The starting design is a 115-residue nanobody (VHH) against a MerR DNA-binding transcriptional regulator from Actinomycetes. How it sits on the target is uncertain, as modelling cannot place it reliably. All structures and binding effects here are computed, not measured, and may be mistaken.

Target sequence: MRIGELARRTGVSRRSLRYYEQHGLLHARRGGNDWRDYDEPAVERVRAIAELLASGLTLDGVKELVPCLDDHDRERCADPDLPKRTYRARLADVETRLAALQDTRDRLKGKLSAIR

Starting nanobody: QLQLVESGGGLVQAGGSMRLSCAASRYIFLLEVGWHRQAPGKQRELVAKIILYQTDYADSVKGRFTISRDNTKNTVYLQMNSLKVEDTAVYYCAARGVARSEPYWGQGTQVTVSS

Predicted structure:
Amino acid sequence: MRIGELARRTGVSRRSLRYYEQHGLLHARRGGNDWRDYDEPAVERVRAIAELLASGLTLDGVKELVPCLDDHDRERCADPDLPKRTYRARLADVETRLAALQDTRDRLKGKLSAIR
Amino acid sequence: QLQLVESGGGLVQAGGSMRLSCAASRYIFLLEVGWHRQAPGKQRELVAKIILYQTDYADSVKGRFTISRDNTKNTVYLQMNSLKVEDTAVYYCAARGVARSEPYWGQGTQVTVSS
């Protein structure tokens, strides 16, 4: 199928699909006239990638898990702690950033109230 | 090597409920796991599948069947409600990577729905 049909079937924009391909998460075959051609497994792969990103993971977190979607690296992927570690690391980073943003917000509120 | 063992099949009256279990020999959260069925003289058909938190169902079972997963037990379930005689089949568990790998199949469990 062409990238347009893949986008329609997955609900993922063509721009996002090209972004996934650029970062090695999705592969197309070259069809006639050098067009991108995607197979049926690509539909489920794109939906899984999109779900992982929507759950709050970064691209790096998704890259860590994508080989397991392909049943690749079975020893590593048999470890139930792999997805847990990926999510815990992301959560810890997000909480640190949230605390920093809250502190910045409070300082700005203070400066604003002091200005006449 | 991934091994799949189905259980929970048997005889049930129409309108009844039954839960099938598929126990896996290793962690399967990142694999696609599906239930398929084959009625006598018919081709095997997909009934339900799950990957991550996404579920898909055949139209014939939507609203009656629910696929779920317990990752601590490496087990996938098929809850079958409002069973009909046409649901009579051998039910198979299958697991695979989403990229063109051949599925691992269980041995199957018989479900018989009597009127």

Residues are numbered sequentially along each chain, without an antibody numbering scheme. Every mutation is in the binder, and each design is built on and compared with the running best.

## Design 1: L52K and A99Y

Leu52 in CDR2 becomes lysine and Ala99 in CDR3 becomes tyrosine; neither has reliable starting contacts. The pair is predicted to be deleterious and is dropped. The pose remains too uncertain to explain why.

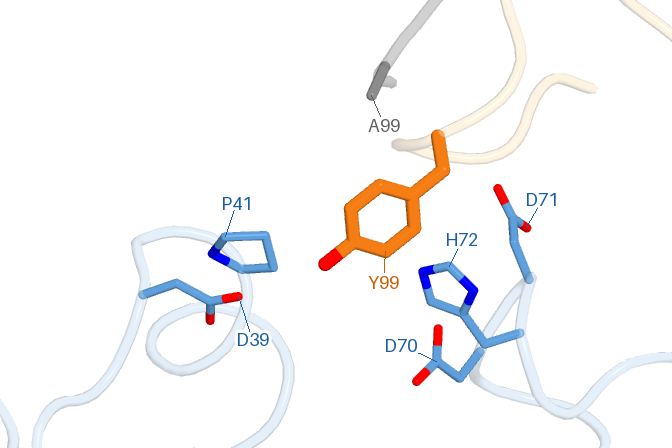
A99Y near target Pro41, Asp70 and His72, with the old binder laid onto the new pose, the old side chain gray, the new one orange and target residues blue. Here and below, any dashes link polar atoms that lie close in one sampled model; the text follows the consensus of the predictions, so the two can differ.

## Design 2: I51N and L52M

The CDR2 neighbours Ile51 and Leu52, whose partners are unknown, become polar asparagine and flexible methionine. Predicted affinity is lower, so the start remains the running best. No dependable contacts emerge.

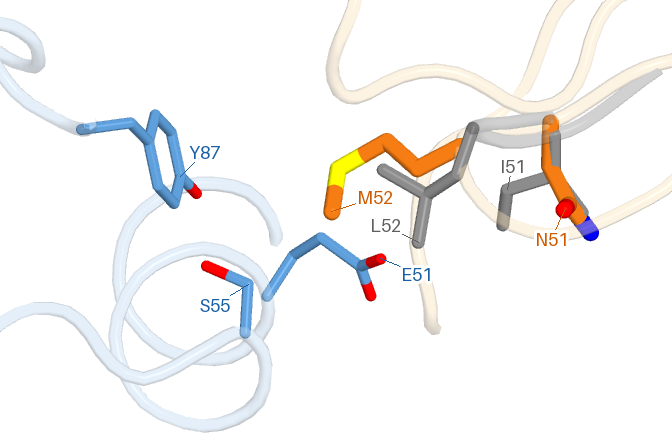
I51N and L52M near target Glu51, Ser55 and Tyr87, with the old binder laid onto the new pose.

## Design 3: G97R

Gly97 in CDR3, also without assigned contacts, gains a long, positive side chain. The design is predicted to bind worse and is discarded. The loop may need glycine's flexibility, but without a settled pose this is conjecture.

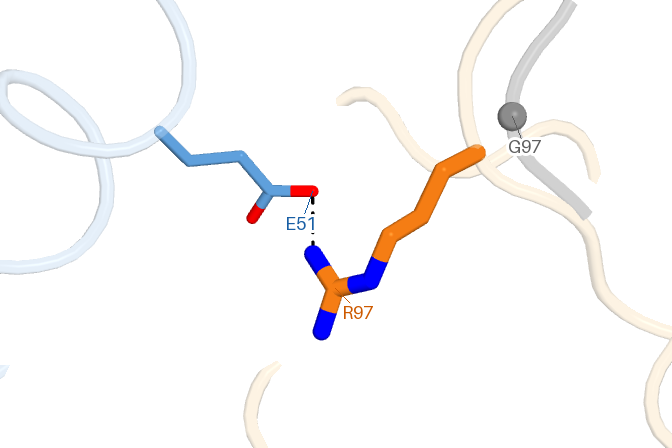
G97R and target Glu51, with the old binder laid onto the new pose.

## Design 4: Y27V

Tyr27 in CDR1, whose placement is unclear, trades its ring for a small branched side chain. The mutation is predicted to be neutral and is not kept. The pose is still unresolved.

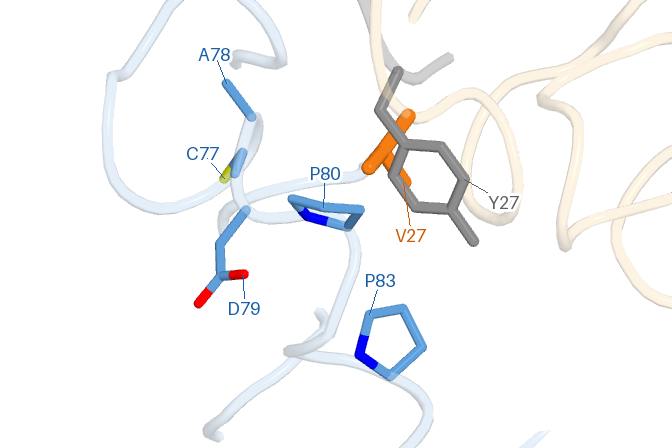
Y27V near target Ala78, Pro80 and Pro83.

## Design 5: R26Y and L52Q

Arg26 in CDR1 loses its charge and Leu52 in CDR2 turns polar; neither has established partners. Predicted affinity falls, and the start stays. There is no trustworthy pose from which to judge either mutation.

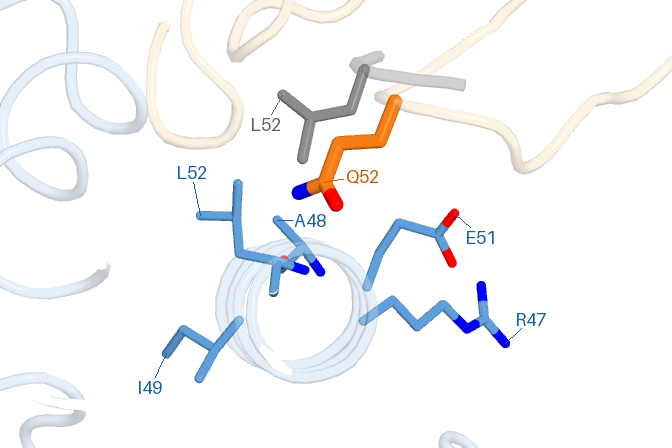
L52Q near target Ala48, Glu51 and Leu52.

## Design 6: E32I and A99S

Glu32 in CDR1 becomes hydrophobic and Ala99 in CDR3 gains a hydroxyl, again from undefined contacts. This design is predicted to bind far better and becomes the running best.

The binder can now be placed: its Ile32 rests against target Glu44, and its Ser99 packs against and hydrogen-bonds to target Asp70. Removing a negative charge beside Glu44 plausibly relieves repulsion, while serine offers Asp70 a donor. Their contributions cannot be separated.

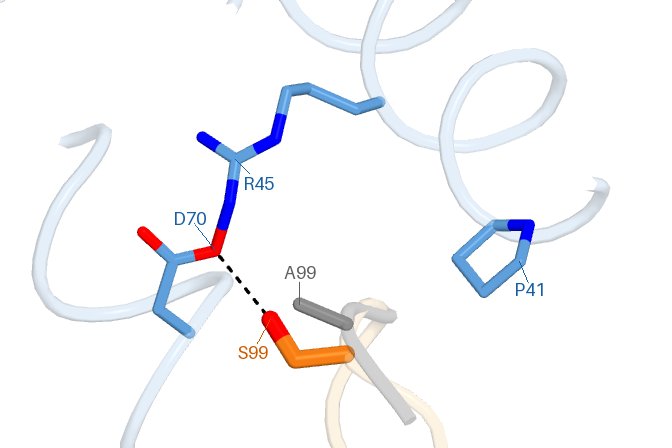
A99S near target Pro41, Arg45 and Asp70.

## Design 7: L31Q and I51L

Leu31 in CDR1 lies against target His72, while Ile51 in CDR2 only grazes target Ala48, Glu51 and Leu69. With glutamine and leucine in their places, predicted affinity is higher, and both are carried forward.

Gln31 retains the His72 contact and adds a hydrogen bond to the backbone of target Cys68, and Leu51 settles against Ala48. Binder Val98 also gains packing on target Pro41, although binder Phe29, Ile32 and Tyr53 lose packing. The added bond, the altered fit or both may outweigh those losses.

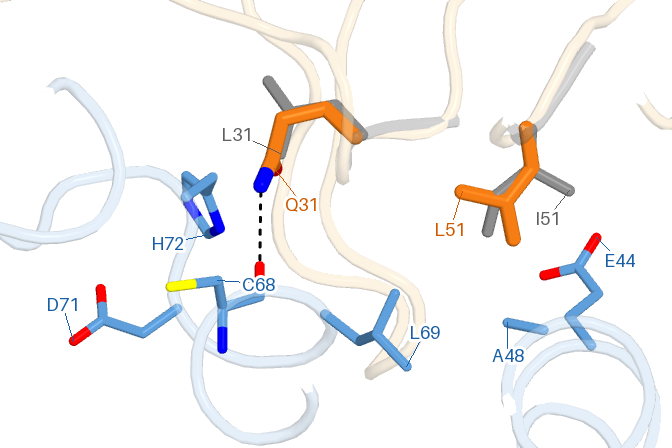
L31Q and I51L with target Ala48, Cys68, Leu69 and His72.

## Design 8: Y27N and I32S

In CDR1, Tyr27 covers target Ala78, Pro80 and Pro83, and Ile32 now just brushes target Glu44. Making both smaller and more polar is predicted to be deleterious, and neither mutation is kept.

Asn27 no longer reaches Pro83, though binder Phe29 picks it up, and Ser32 hydrogen-bonds to Glu44. These gains may not repay the loss of an aromatic ring against the prolines.

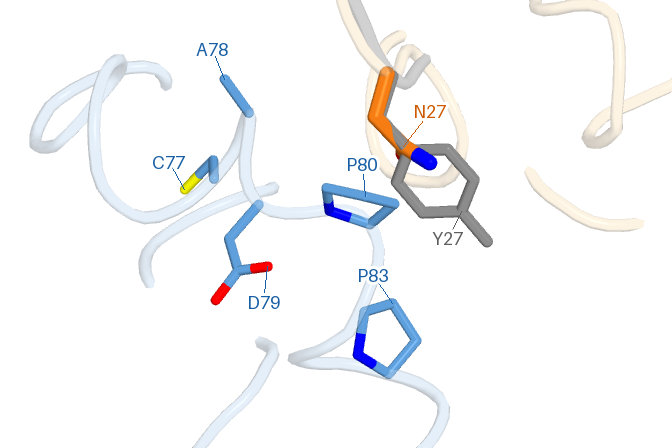
Y27N beside target Ala78, Pro80 and Pro83.

## Design 9: S99I and R100F

Two CDR3 residues turn hydrophobic: Ser99, now in light contact with target Pro41, Leu69 and Asp70, and Arg100, which has no consistent partner. The design is predicted to bind worse and is set aside.

Both new side chains merely skim the target. Binder Ile32 regains target Glu44, but binder Gln31 loses its bond to target Cys68. Hydrophobic bulk probably offers little beside the charged Asp70.

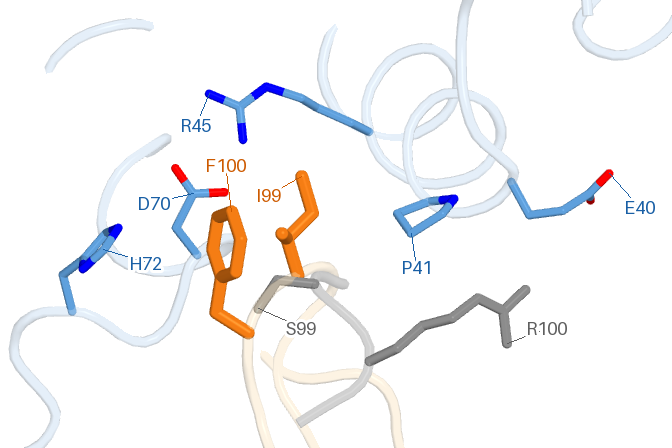
S99I and R100F near target Pro41, Arg45 and Asp70.

## Design 10: V98R

Val98 in CDR3 nestles among target Pro41, Glu44, Arg45 and Leu69, and its backbone hydrogen-bonds to that of Leu69. With arginine here, predicted affinity is far lower, so valine stays.

Arg98 gives up all those contacts for packing and a salt bridge with target Asp73. Binder Leu30 also loses Leu69, although binder Leu51 and Ile32 gain packing. Arginine is probably too long and polar for valine's niche.

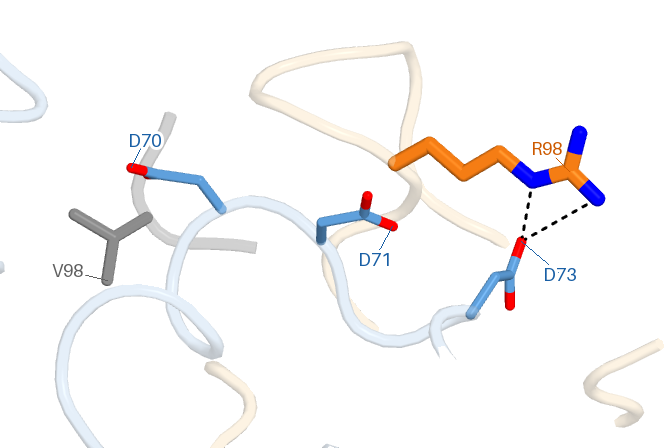
V98R near target Asp70, Asp71 and Asp73, with the old binder laid onto the new pose.

## Design 11: V98P

The same Val98, with its packing and backbone bond, becomes proline. The mutation is predicted to be deleterious and is dropped.

Pro98 keeps target Glu44 and Leu69 but loses Pro41, Arg45 and the hydrogen bond. Proline has no backbone NH to donate, which may explain the missing bond. Its partial fit could be why it costs less than arginine.

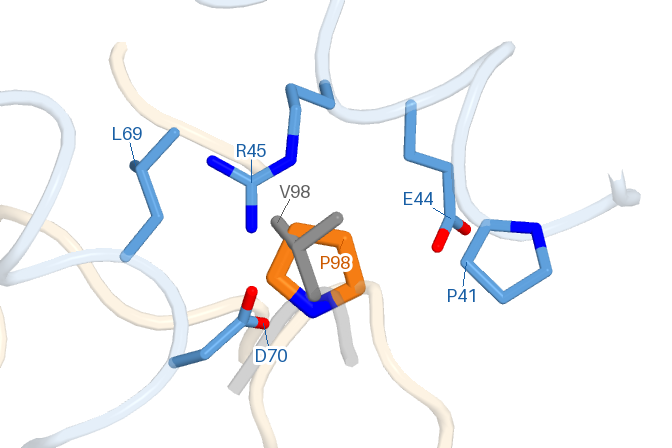
V98P among target Pro41, Glu44, Arg45 and Leu69.

## Design 12: Y53S

Tyr53 in CDR2, which hydrogen-bonds to target Glu51 through its backbone, shrinks to serine. This is predicted to be beneficial, giving a new running best.

Ser53 keeps the backbone bond and adds a side-chain bond to Glu51, while binder Phe29 regains target Pro83. The short side chain seems to put a hydroxyl where the carboxylate can use it.

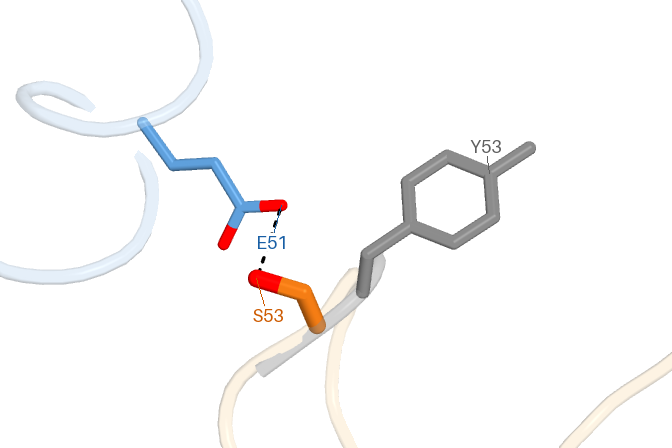
Y53S beside target Glu51.

## Design 13: Y27V and Y104L

Tyr27 in CDR1 spans target Ala78, Asp79, Pro80 and Pro83, and Tyr104 in CDR3 leans on target His72. Replacing both with aliphatic residues lowers predicted affinity, so the tyrosines stay.

Val27 holds only Pro80, and Leu104 scarcely reaches His72. Lost aromatic packing is a likely cause. Y27V alone is neutral in the poorly placed starting design, so either its effect depends on context or Y104L accounts for the drop.

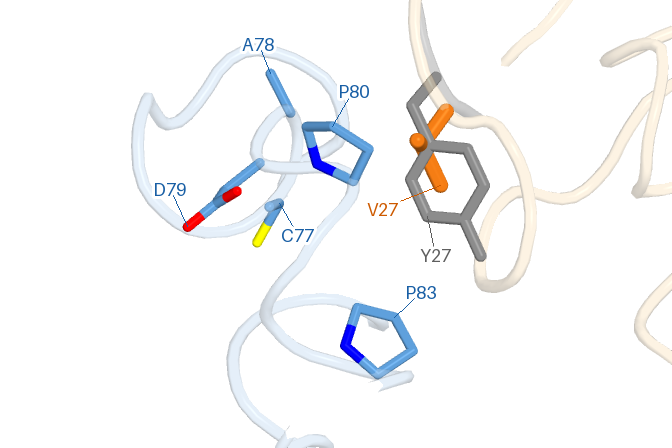
Y27V with target Ala78, Asp79, Pro80 and Pro83.

## Design 14: Y27T and Q54Y

Tyr27, on the same patch, becomes threonine. Gln54 in CDR2, which lies along target Arg47 and hydrogen-bonds to target Glu51, becomes tyrosine. The design is predicted to bind worse and is not kept.

Thr27 retains just Ala78 and Pro80. Tyr54 packs against and hydrogen-bonds to Arg47 but lets go of Glu51. Either loss could be responsible.

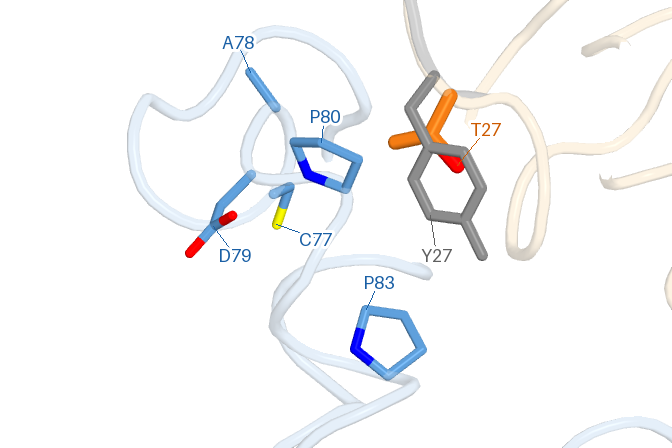
Y27T near target Ala78, Pro80 and Pro83.

## Design 15: Q54R and R100E

Gln54, touching target Arg47 and Glu51, turns positive, while Arg100 in CDR3, now against target Pro41, turns negative. Predicted affinity is lower, and the running best stands.

Arg54 sits close to target Arg47 and Glu100 close to target Asp71, so both face like charges. Binder Arg96 also loses its salt bridge with target Glu44. These costs probably exceed the value of new hydrogen bonds to target His72 and Arg45.

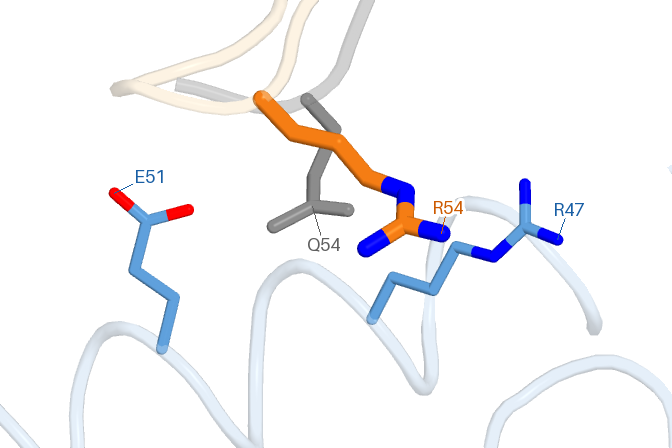
Q54R beside target Arg47 and Glu51.

## Design 16: L52Q and S101N

Binder Leu52 in CDR2 rests on target Ala48, Glu51 and Leu52, and Ser101 in CDR3 grazes target Asp71. Giving both amide side chains is predicted to be deleterious, and the pair is dropped.

Gln52 trades packing on Ala48 for a hydrogen bond to its backbone, and Asn101 finds no lasting partner. This partly hydrophobic patch may prefer leucine, though L52Q is never tested alone.

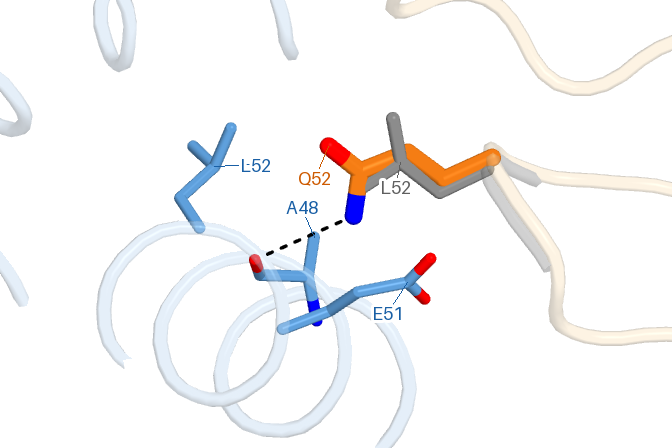
L52Q with target Ala48, Glu51 and Leu52.

## Design 17: S101R

Ser101, in marginal contact with target Asp71, becomes arginine. Predicted affinity is about the same, and serine is retained. Arg101 makes no stable contact despite the nearby acid, suggesting that this position lies outside the main interface.

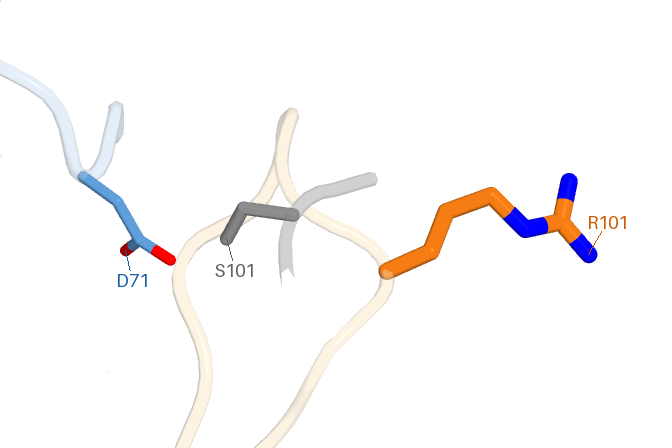
S101R near target Asp71.

## The best design and what the target favors

Design 12 is the best overall, carrying L31Q, E32I, I51L, Y53S and A99S. It is predicted to bind far better than the start, with moderate confidence in the modelled interface.

Final nanobody: QLQLVESGGGLVQAGGSMRLSCAASRYIFLQIVGWHRQAPGKQRELVAKILLSQTDYADSVKGRFTISRDNTKNTVYLQMNSLKVEDTAVYYCAARGVSRSEPYWGQGTQVTVSS

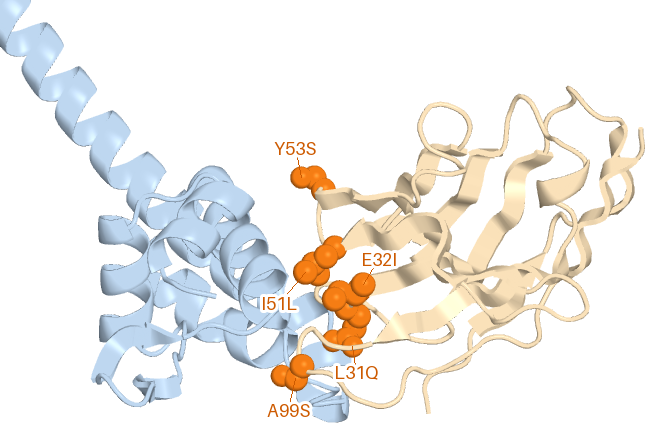
The final complex, with the target pale blue, the binder pale orange and side chains that differ from the start as orange spheres.

The predictions favor compact hydrophobic contacts with the target's helices. Binder Val98 has the clearest support, combining close packing with a backbone bond to target Leu69. Binder Leu30 and Leu51 also meet Leu69, binder Phe29 meets target Leu65 and Pro83, and binder Leu52 covers target Ala48 and Leu52. Aromatic rings at binder positions 27 and 104 appear to suit the target's prolines and His72, although that evidence comes from paired mutations.

Around this packing, the predictions favor matched polar groups. Binder Ser53 and Gln54 bond to target Glu51, Gln31 to target His72 in the final model, and Ser99 to target Asp70. Target Glu44 forms salt bridges with binder Lys49 and Arg96, and seems best served without an acid at binder position 32. The changes to avoid are arginine or proline at binder position 98, like charges beside target Glu44, Arg47 or Asp71, and probably a polar residue at binder position 52 or hydrophobic bulk at 99 and 100.